Redesigning a minibinder against arsenate reductase

The target is a thioredoxin-coupled arsenate reductase from Epsilonproteobacteria, an enzyme that reduces arsenate to arsenite. The binding site is mostly an exposed loop, together with a neighbouring helix.

Target sequence: MKRVLILCTGNSCRSIIAEGLVNKYLKPQGIEALSAGSNPSGRINPNAKKVLQEEEAWDERYHSKSIEEVMEQGPYELVVTVCDNAKESCPVFPGETKTIHEGFEDPDGKPYEAFVTTKEEIKRRLLPRIEKELQGA

Starting binder, 67 residues: SEEDLYSGPEGRLEYFIRRMIRNMSNDFIKLMEINPHASPEERRRQELIIIKYYIMEFRRFMRELLQ

Predicted structure:
């Protein structure tokens, strides 16, 4: 099982949605994910939970968590940052693990439809990129 | 490899420390490059994450070395 770490700042919206989608759609290929934030909010946005529930990708164990909490749960084959670099500070995961960046607009504070859009963009853009980066690994 | 140039516990410790300093320096540089306009608070938080990571790695190394 290859493990991906997905990072954003709050770990309440984008990285949670990405964690759920990777675990739903890429686990049959031997790929699983954890997510974390550099400044975790401590809760998952209800709309992020809702879009994952509608995708049948929600797990009651998902929670907002710090990078420190996941540091020891490696090794990670890939680190992915999903923040929008133009609008926010993106975390750095220390060490030698390969890191890629695929930025998404922050849906927090927006209507549910923005979370659906974020989910669809993660499915379209991020999941194929993760598959490509882990090909042959 | 570079590790092959270091032998025994003292050599393994020196190799680890040199690598840790290099890697930590690279992580701080990356932090400044990726987030050049981060607030002082956000930068400090991310710097502490880097420091905590290398403390964890050093403690793991020392446990293995002393076994």
């Amino acid at each position: 099982m290859k493990r991906v770490l997905i990072l954003c700042t709050g770990n309440s919206c984008r990285s949670i949605i990405a964690e759920g989608l990777v675990n739903k759609y890429l686990k049959p290929q031997g790929i699983e994910a954890l997510s974390a934030g550099s400044n975790p909010s401590g809760r998952i946005n209800p709309n992020a939970k809702k879009v994952l529930q509608e995708e049948e990708a929600w797990d009651e164990r998902y929670h907002s968590k710090s990078i420190e909490e996941v540091m020891e749960q490696g090794p990670y084959e890939l680190v992915v940052t999903v923040c929008d670099n133009a609008k926010e500070s993106c975390p750095v995961f220390p060490g030698e693990t390969k890191t890629i960046h695929e930025g998404f607009e922050d849906p927090d504070g927006k209507p549910y439809e923005a979370f659906v859009t974020t989910k669809e963009e993660i499915k379209r853009r991020l999941l194929p990129r993760i598959e490509k980066e882990l090909q042959g690994a | 490899s570079e590790e092959d140039l270091y032998s025994g516990p003292e050599g393994r410790l020196e190799y680890f420390i040199r690598r840790m300093i290099r890697n930590m320096s690279n992580d701080f540089i990356k932090l400044m490059e990726i987030n050049p306009h981060a607030s002082p608070e956000e930068r400090r938080r991310q710097e502490l994450i880097i420091i905590k990571y290398y403390i964890m790695e050093f403690r793991r190394f020392m446990r293995e070395l002393l076994q």

The structures are models, and every statement about binding comes from a computed assessment of the interface rather than an experiment.

The target loop from S89 to E96 offers hydrophobic side chains at P91, V92, F93 and P94, plus backbone groups for hydrogen bonding. The target helix presents I67 and M71 beside the acidic E68 and E72, with the loop residues S38 and N39 nearby. The binder lays its first helix along the long loop, and its second spans both loop and helix. Each variant is built on the best design so far, the baseline, and compared with it.

The first variant combines N35S, Y53V and M56A. Binder N35 touches target S89 and hydrogen-bonds to the C90 backbone, Y53 lies against M71, P94 and G95, and M56 meets M71 and E72. It scores far below the baseline, and the complex cannot be modelled reliably. Shortening all these side chains probably removes too much contact surface, though their effects cannot be separated.

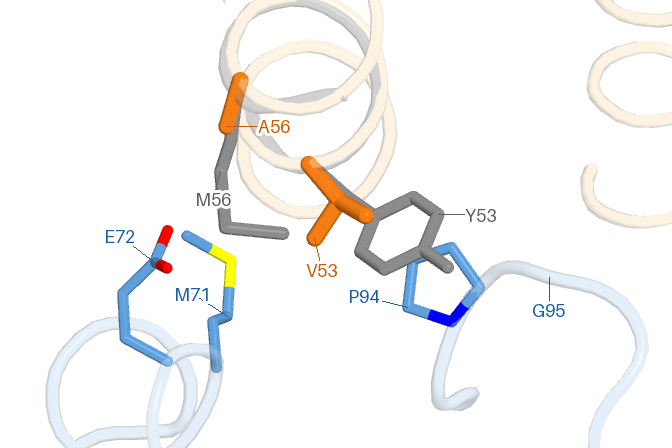
Y53V and M56A near target M71, E72, P94 and G95, with old side chains gray, new ones orange and target residues blue. Throughout, dashed lines are the polar contacts of just the one model drawn; some don't hold up in repeat predictions, and the text doesn't count them.

N35H alone replaces the binder loop asparagine beside target S89 and C90. Predicted binding is about the same. Histidine keeps the backbone hydrogen bond, which may be why it is tolerated. Binder Q46 gains target P91, while K30 and L31 lose V92.

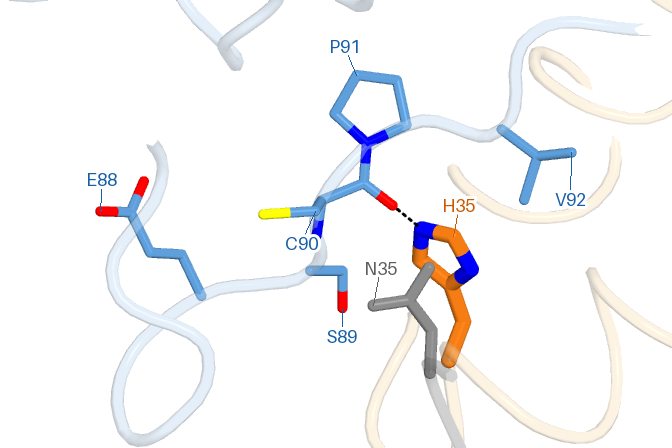
N35H beside target residues E88 to V92.

M56L exchanges the methionine resting on target M71 and E72, and scores level with the baseline. Leucine touches the same residues, so a similarly sized hydrophobic side chain seems sufficient.

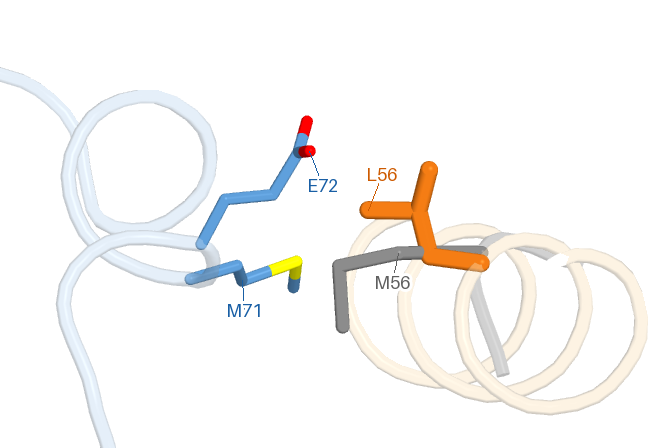
M56L with target M71 and E72.

Next come R19K, I34Y and R60Y. Binder R19 forms a salt bridge with target E96, I34 grazes C90 and V92, and R60 has no stable partner. The prediction hardly moves. Lysine preserves the bridge, suggesting that either positive side chain serves. Y60 hydrogen-bonds to target E72, but Y34 finds no lasting contact and L31 loses V92.

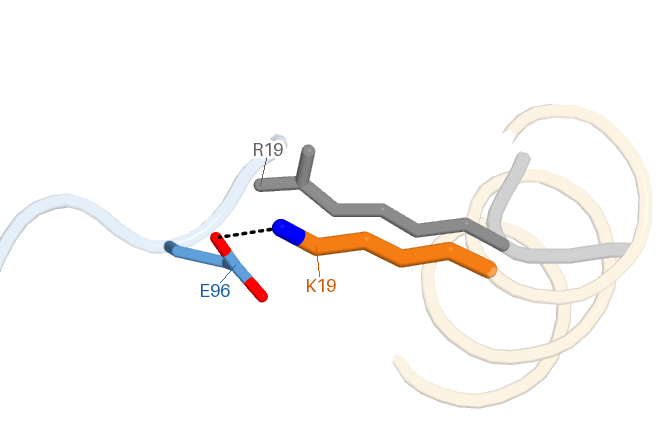
R19K opposite target E96.

A38L and R45K alter a binder loop alanine that brushes target S89 and an arginine lying against N39. This variant is on a par with the baseline. L38 now rests on S89 and K45 hydrogen-bonds to N39, contacts perhaps too peripheral to add much.

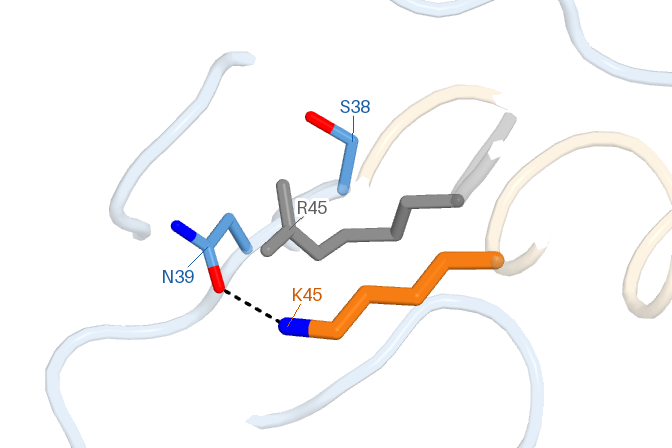
R45K near target S38 and N39.

I34L, N35M and E42H follow. Binder I34 skims target C90 and V92, N35 holds S89 and the C90 backbone, and E42 just reaches S89. Predicted binding is essentially unchanged. L34 meets V92 and H42 hydrogen-bonds to S38, while M35 keeps S89 but lacks the backbone bond. The gains and the loss may cancel.

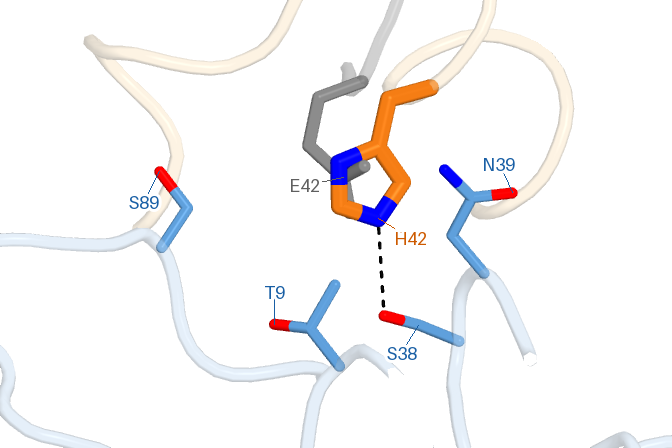
E42H among target T9, S38, N39 and S89.

R19N, R45Y and K52Y replace basic residues: R19 pairs with target E96, R45 touches N39, and K52 pairs with E68. The variant is predicted to bind worse. Y45 hydrogen-bonds to E68 and Y52 lies on E68 and M71, but the salt bridges vanish, as does the bond from binder Y54 to the G95 backbone. Removing positive charge opposite an acidic surface is a plausible cause.

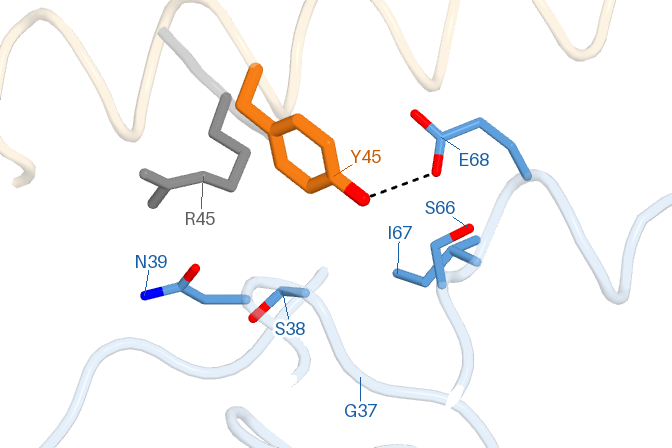
R45Y near target S38, N39, I67 and E68.

R43I and L48R change positions on the binder's second helix that have no persistent contact with the target. The pair scores above the starting design and becomes the baseline. Neither new side chain engages the target steadily, although binder I34 now settles on C90 and V92, and Q46 on P91. Direct contacts do not explain the gain, which may reflect how the helices sit.

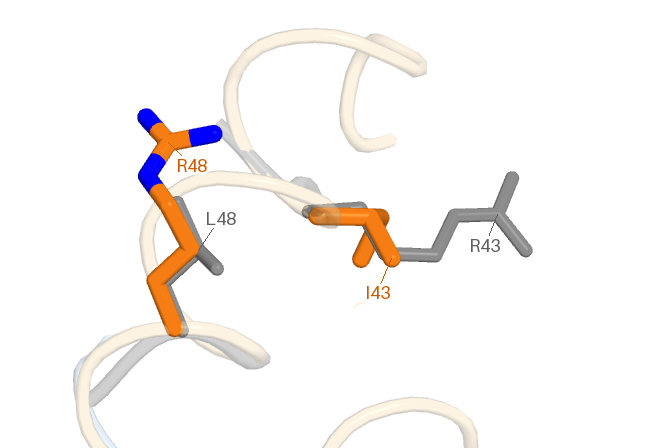
R43I and L48R, with no target residue close enough to show.

L31E puts a carboxylate where the binder's leucine lies against target V92. It is predicted to bind better and is carried forward. E31 only grazes V92, but binder Q46 gains V92, I49 gains P94 and Y53 gains F93, while I34 loses its contacts and Q46 its bond to the C90 backbone. The benefit looks indirect, perhaps a better seating of the second helix on the target loop.

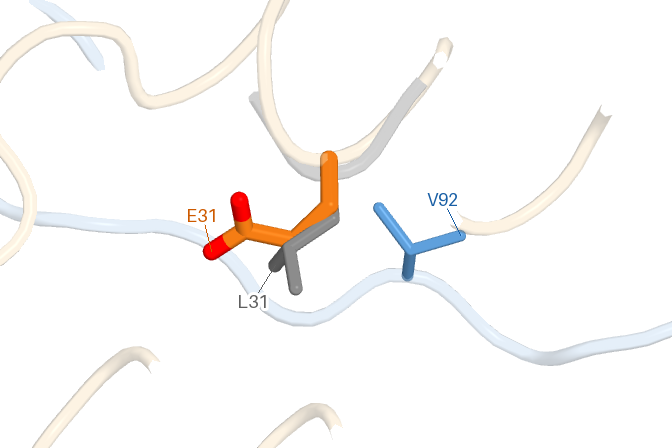
L31E beside target V92.

E31L reverses that replacement near target V92, and Y53F removes the hydroxyl from the ring touching M71, F93, P94 and G95. Together they score below the baseline. L31 regains V92, but F53 lacks F93, and binder Q46 and I49 lose V92 and P94, respectively. The earlier seating seems to return, so the missing hydroxyl need not be responsible.

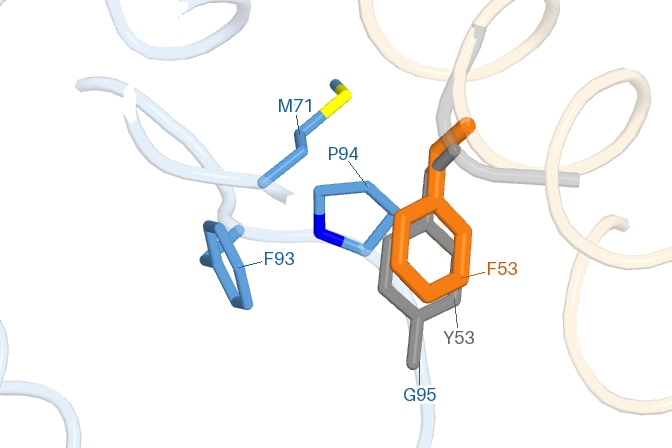
Y53F among target M71, F93, P94 and G95.

In the variant with D27L, N35H and R59I, the old D27 touches target P94 and hydrogen-bonds to the G95 backbone, N35 holds S89 and C90, and R59 forms a salt bridge with E72. Predicted binding is far worse, and no dependable arrangement emerges. N35H alone was neutral on the starting design, so suspicion falls on the other replacements, which cannot make the original polar interactions.

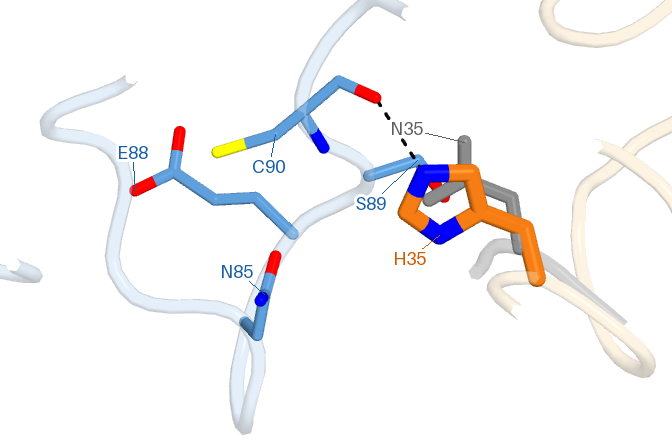
N35H near target N85, E88, S89 and C90.

D4E, R19K and E31Y come next. Binder D4 has no regular partner, R19 pairs with target E96, and E31 brushes V92. This variant scores above the baseline and takes its place. Y31 covers both P91 and V92, K19 keeps the salt bridge, and E4 stays uninvolved. Binder N35 closes on C90, although N23, I49 and I50 lose some packing. An aromatic ring against proline is an attractive explanation, but the tyrosine is not tested alone.

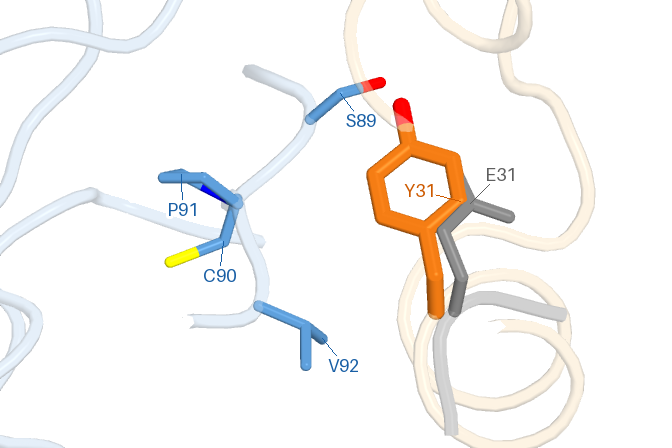
E31Y beside target S89, C90, P91 and V92.

K19Y, I49Y and M56H replace the lysine paired with target E96, the isoleucine among I67, M71 and P94, and the methionine on M71 and E72. The result falls far below the baseline. Y49 hydrogen-bonds to the S38 backbone and H56 to E72, but the E96 bridge is gone, Y49 and binder Y54 are off P94, and Y53 loses F93. The larger ring at position 49 may lever the helix away from the target loop.

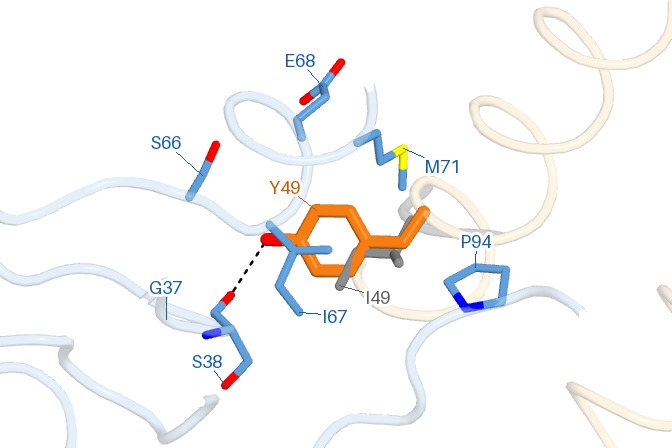
I49Y among target S38, I67, M71 and P94.

D27L, I50L and K52R alter the aspartate on target P94 and G95, an isoleucine skimming P94, and the lysine against E68 and M71. The model predicts worse binding. Both leucines touch P94, L27 also reaches V92, and R52 keeps the lysine's partners. However, neither position 27 nor binder Y54 now bonds to G95, Y54 leaves P94, and Y53 leaves F93. Added hydrophobic contact apparently cannot replace that grip on the loop.

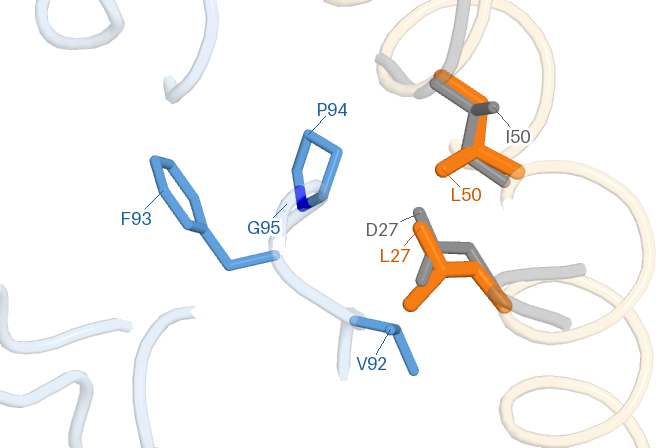
D27L and I50L along target V92, F93, P94 and G95.

K52Y now appears alone, at the lysine touching target E68 and M71. It scores about even with the baseline. Tyrosine keeps both neighbours, though binder I49 loses M71 and Y53 loses F93. Charge here seems dispensable in this background, hinting that the earlier setback involving K52Y owed more to R19N or R45Y.

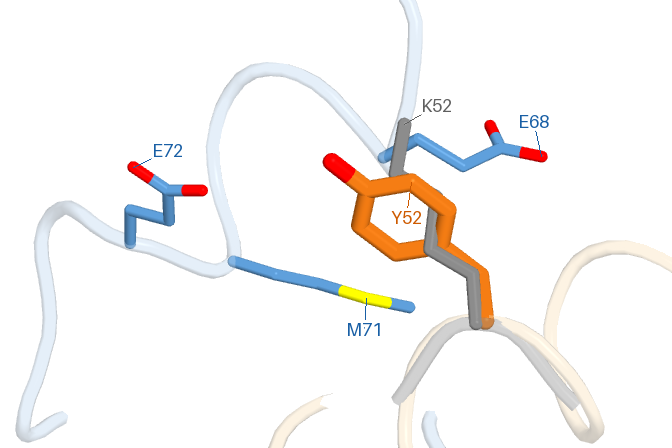
K52Y with target E68, M71 and E72.

M32R, R48L and Y53F change a methionine with no settled contact, an arginine just reaching target E68, and the tyrosine on M71, F93, P94 and G95. There is little difference in predicted binding. R32 and L48 have no stable partners, and F53 retains all of the tyrosine's, suggesting that the ring matters more than its hydroxyl.

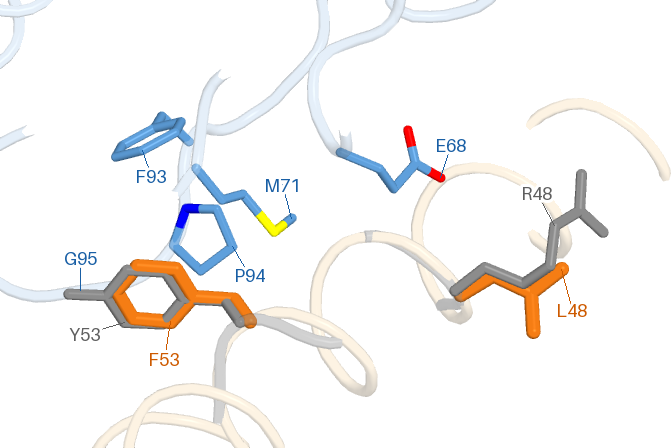
Y53F and R48L with target E68, M71, F93, P94 and G95.

S7T, K19R and Y31L replace a loop serine outside the interface, the lysine paired with target E96, and the tyrosine over P91 and V92. The variant is predicted to bind far worse. T7 remains uninvolved and R19 keeps the bridge, but L31 reaches only V92. Binder N35 also loses packing on C90, E42 its bond to S89, and Q46 trades V92 for P91. Loss of the ring is the likeliest cause, consistent with leucine's earlier showing here.

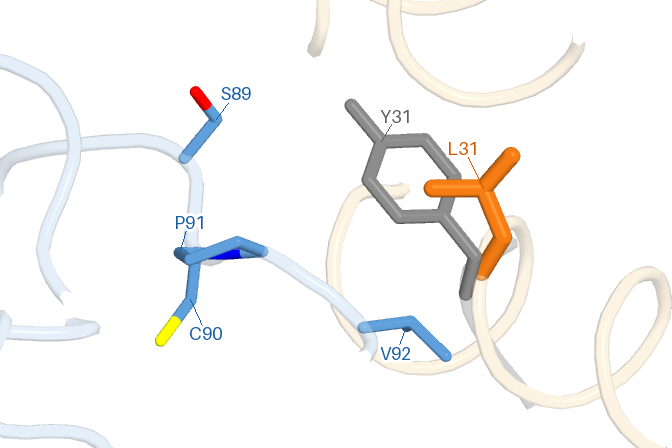
Y31L beside target S89, C90, P91 and V92.

The best design overall carries D4E, R19K, L31Y, R43I and L48R. It is predicted to bind far better than the start, with a confidently modelled interface.

Final sequence: SEEELYSGPEGRLEYFIRKMIRNMSNDFIKYMEINPHASPEEIRRQERIIIKYYIMEFRRFMRELLQ

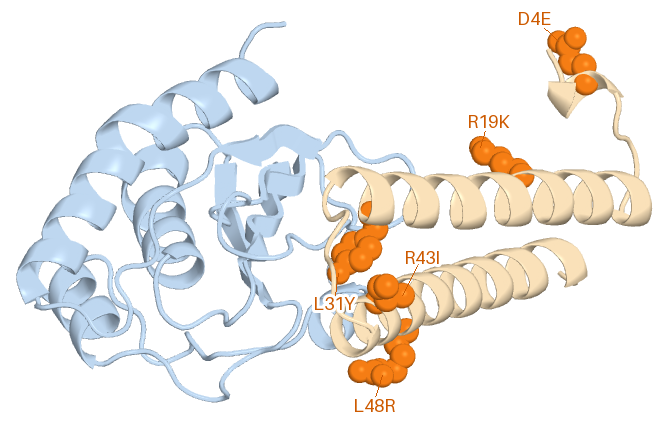
The final complex, with the target pale blue, the binder pale orange and side chains that differ from the start as orange spheres.

The predictions favor a binder that covers the target loop's hydrophobic surface while hydrogen-bonding to its backbone. That means tyrosine at binder position 31 over P91 and V92, an aromatic ring at 53 between M71 and P94, and a compact hydrophobic residue such as isoleucine at 49. Binder D27 and Y54 bond to the target backbone at G95, Q46 at V92, and the more tolerant N35 at C90. A positive side chain at 19 suits target E96, and methionine or leucine at 56 suits M71.

The changes to avoid, each seen in combination with others, are shrinking 53 and 56, enlarging 49, putting leucine at 27 or back at 31, and stripping positive charge from the face opposite the target's glutamates. Extra contacts at the rim bring little predicted benefit.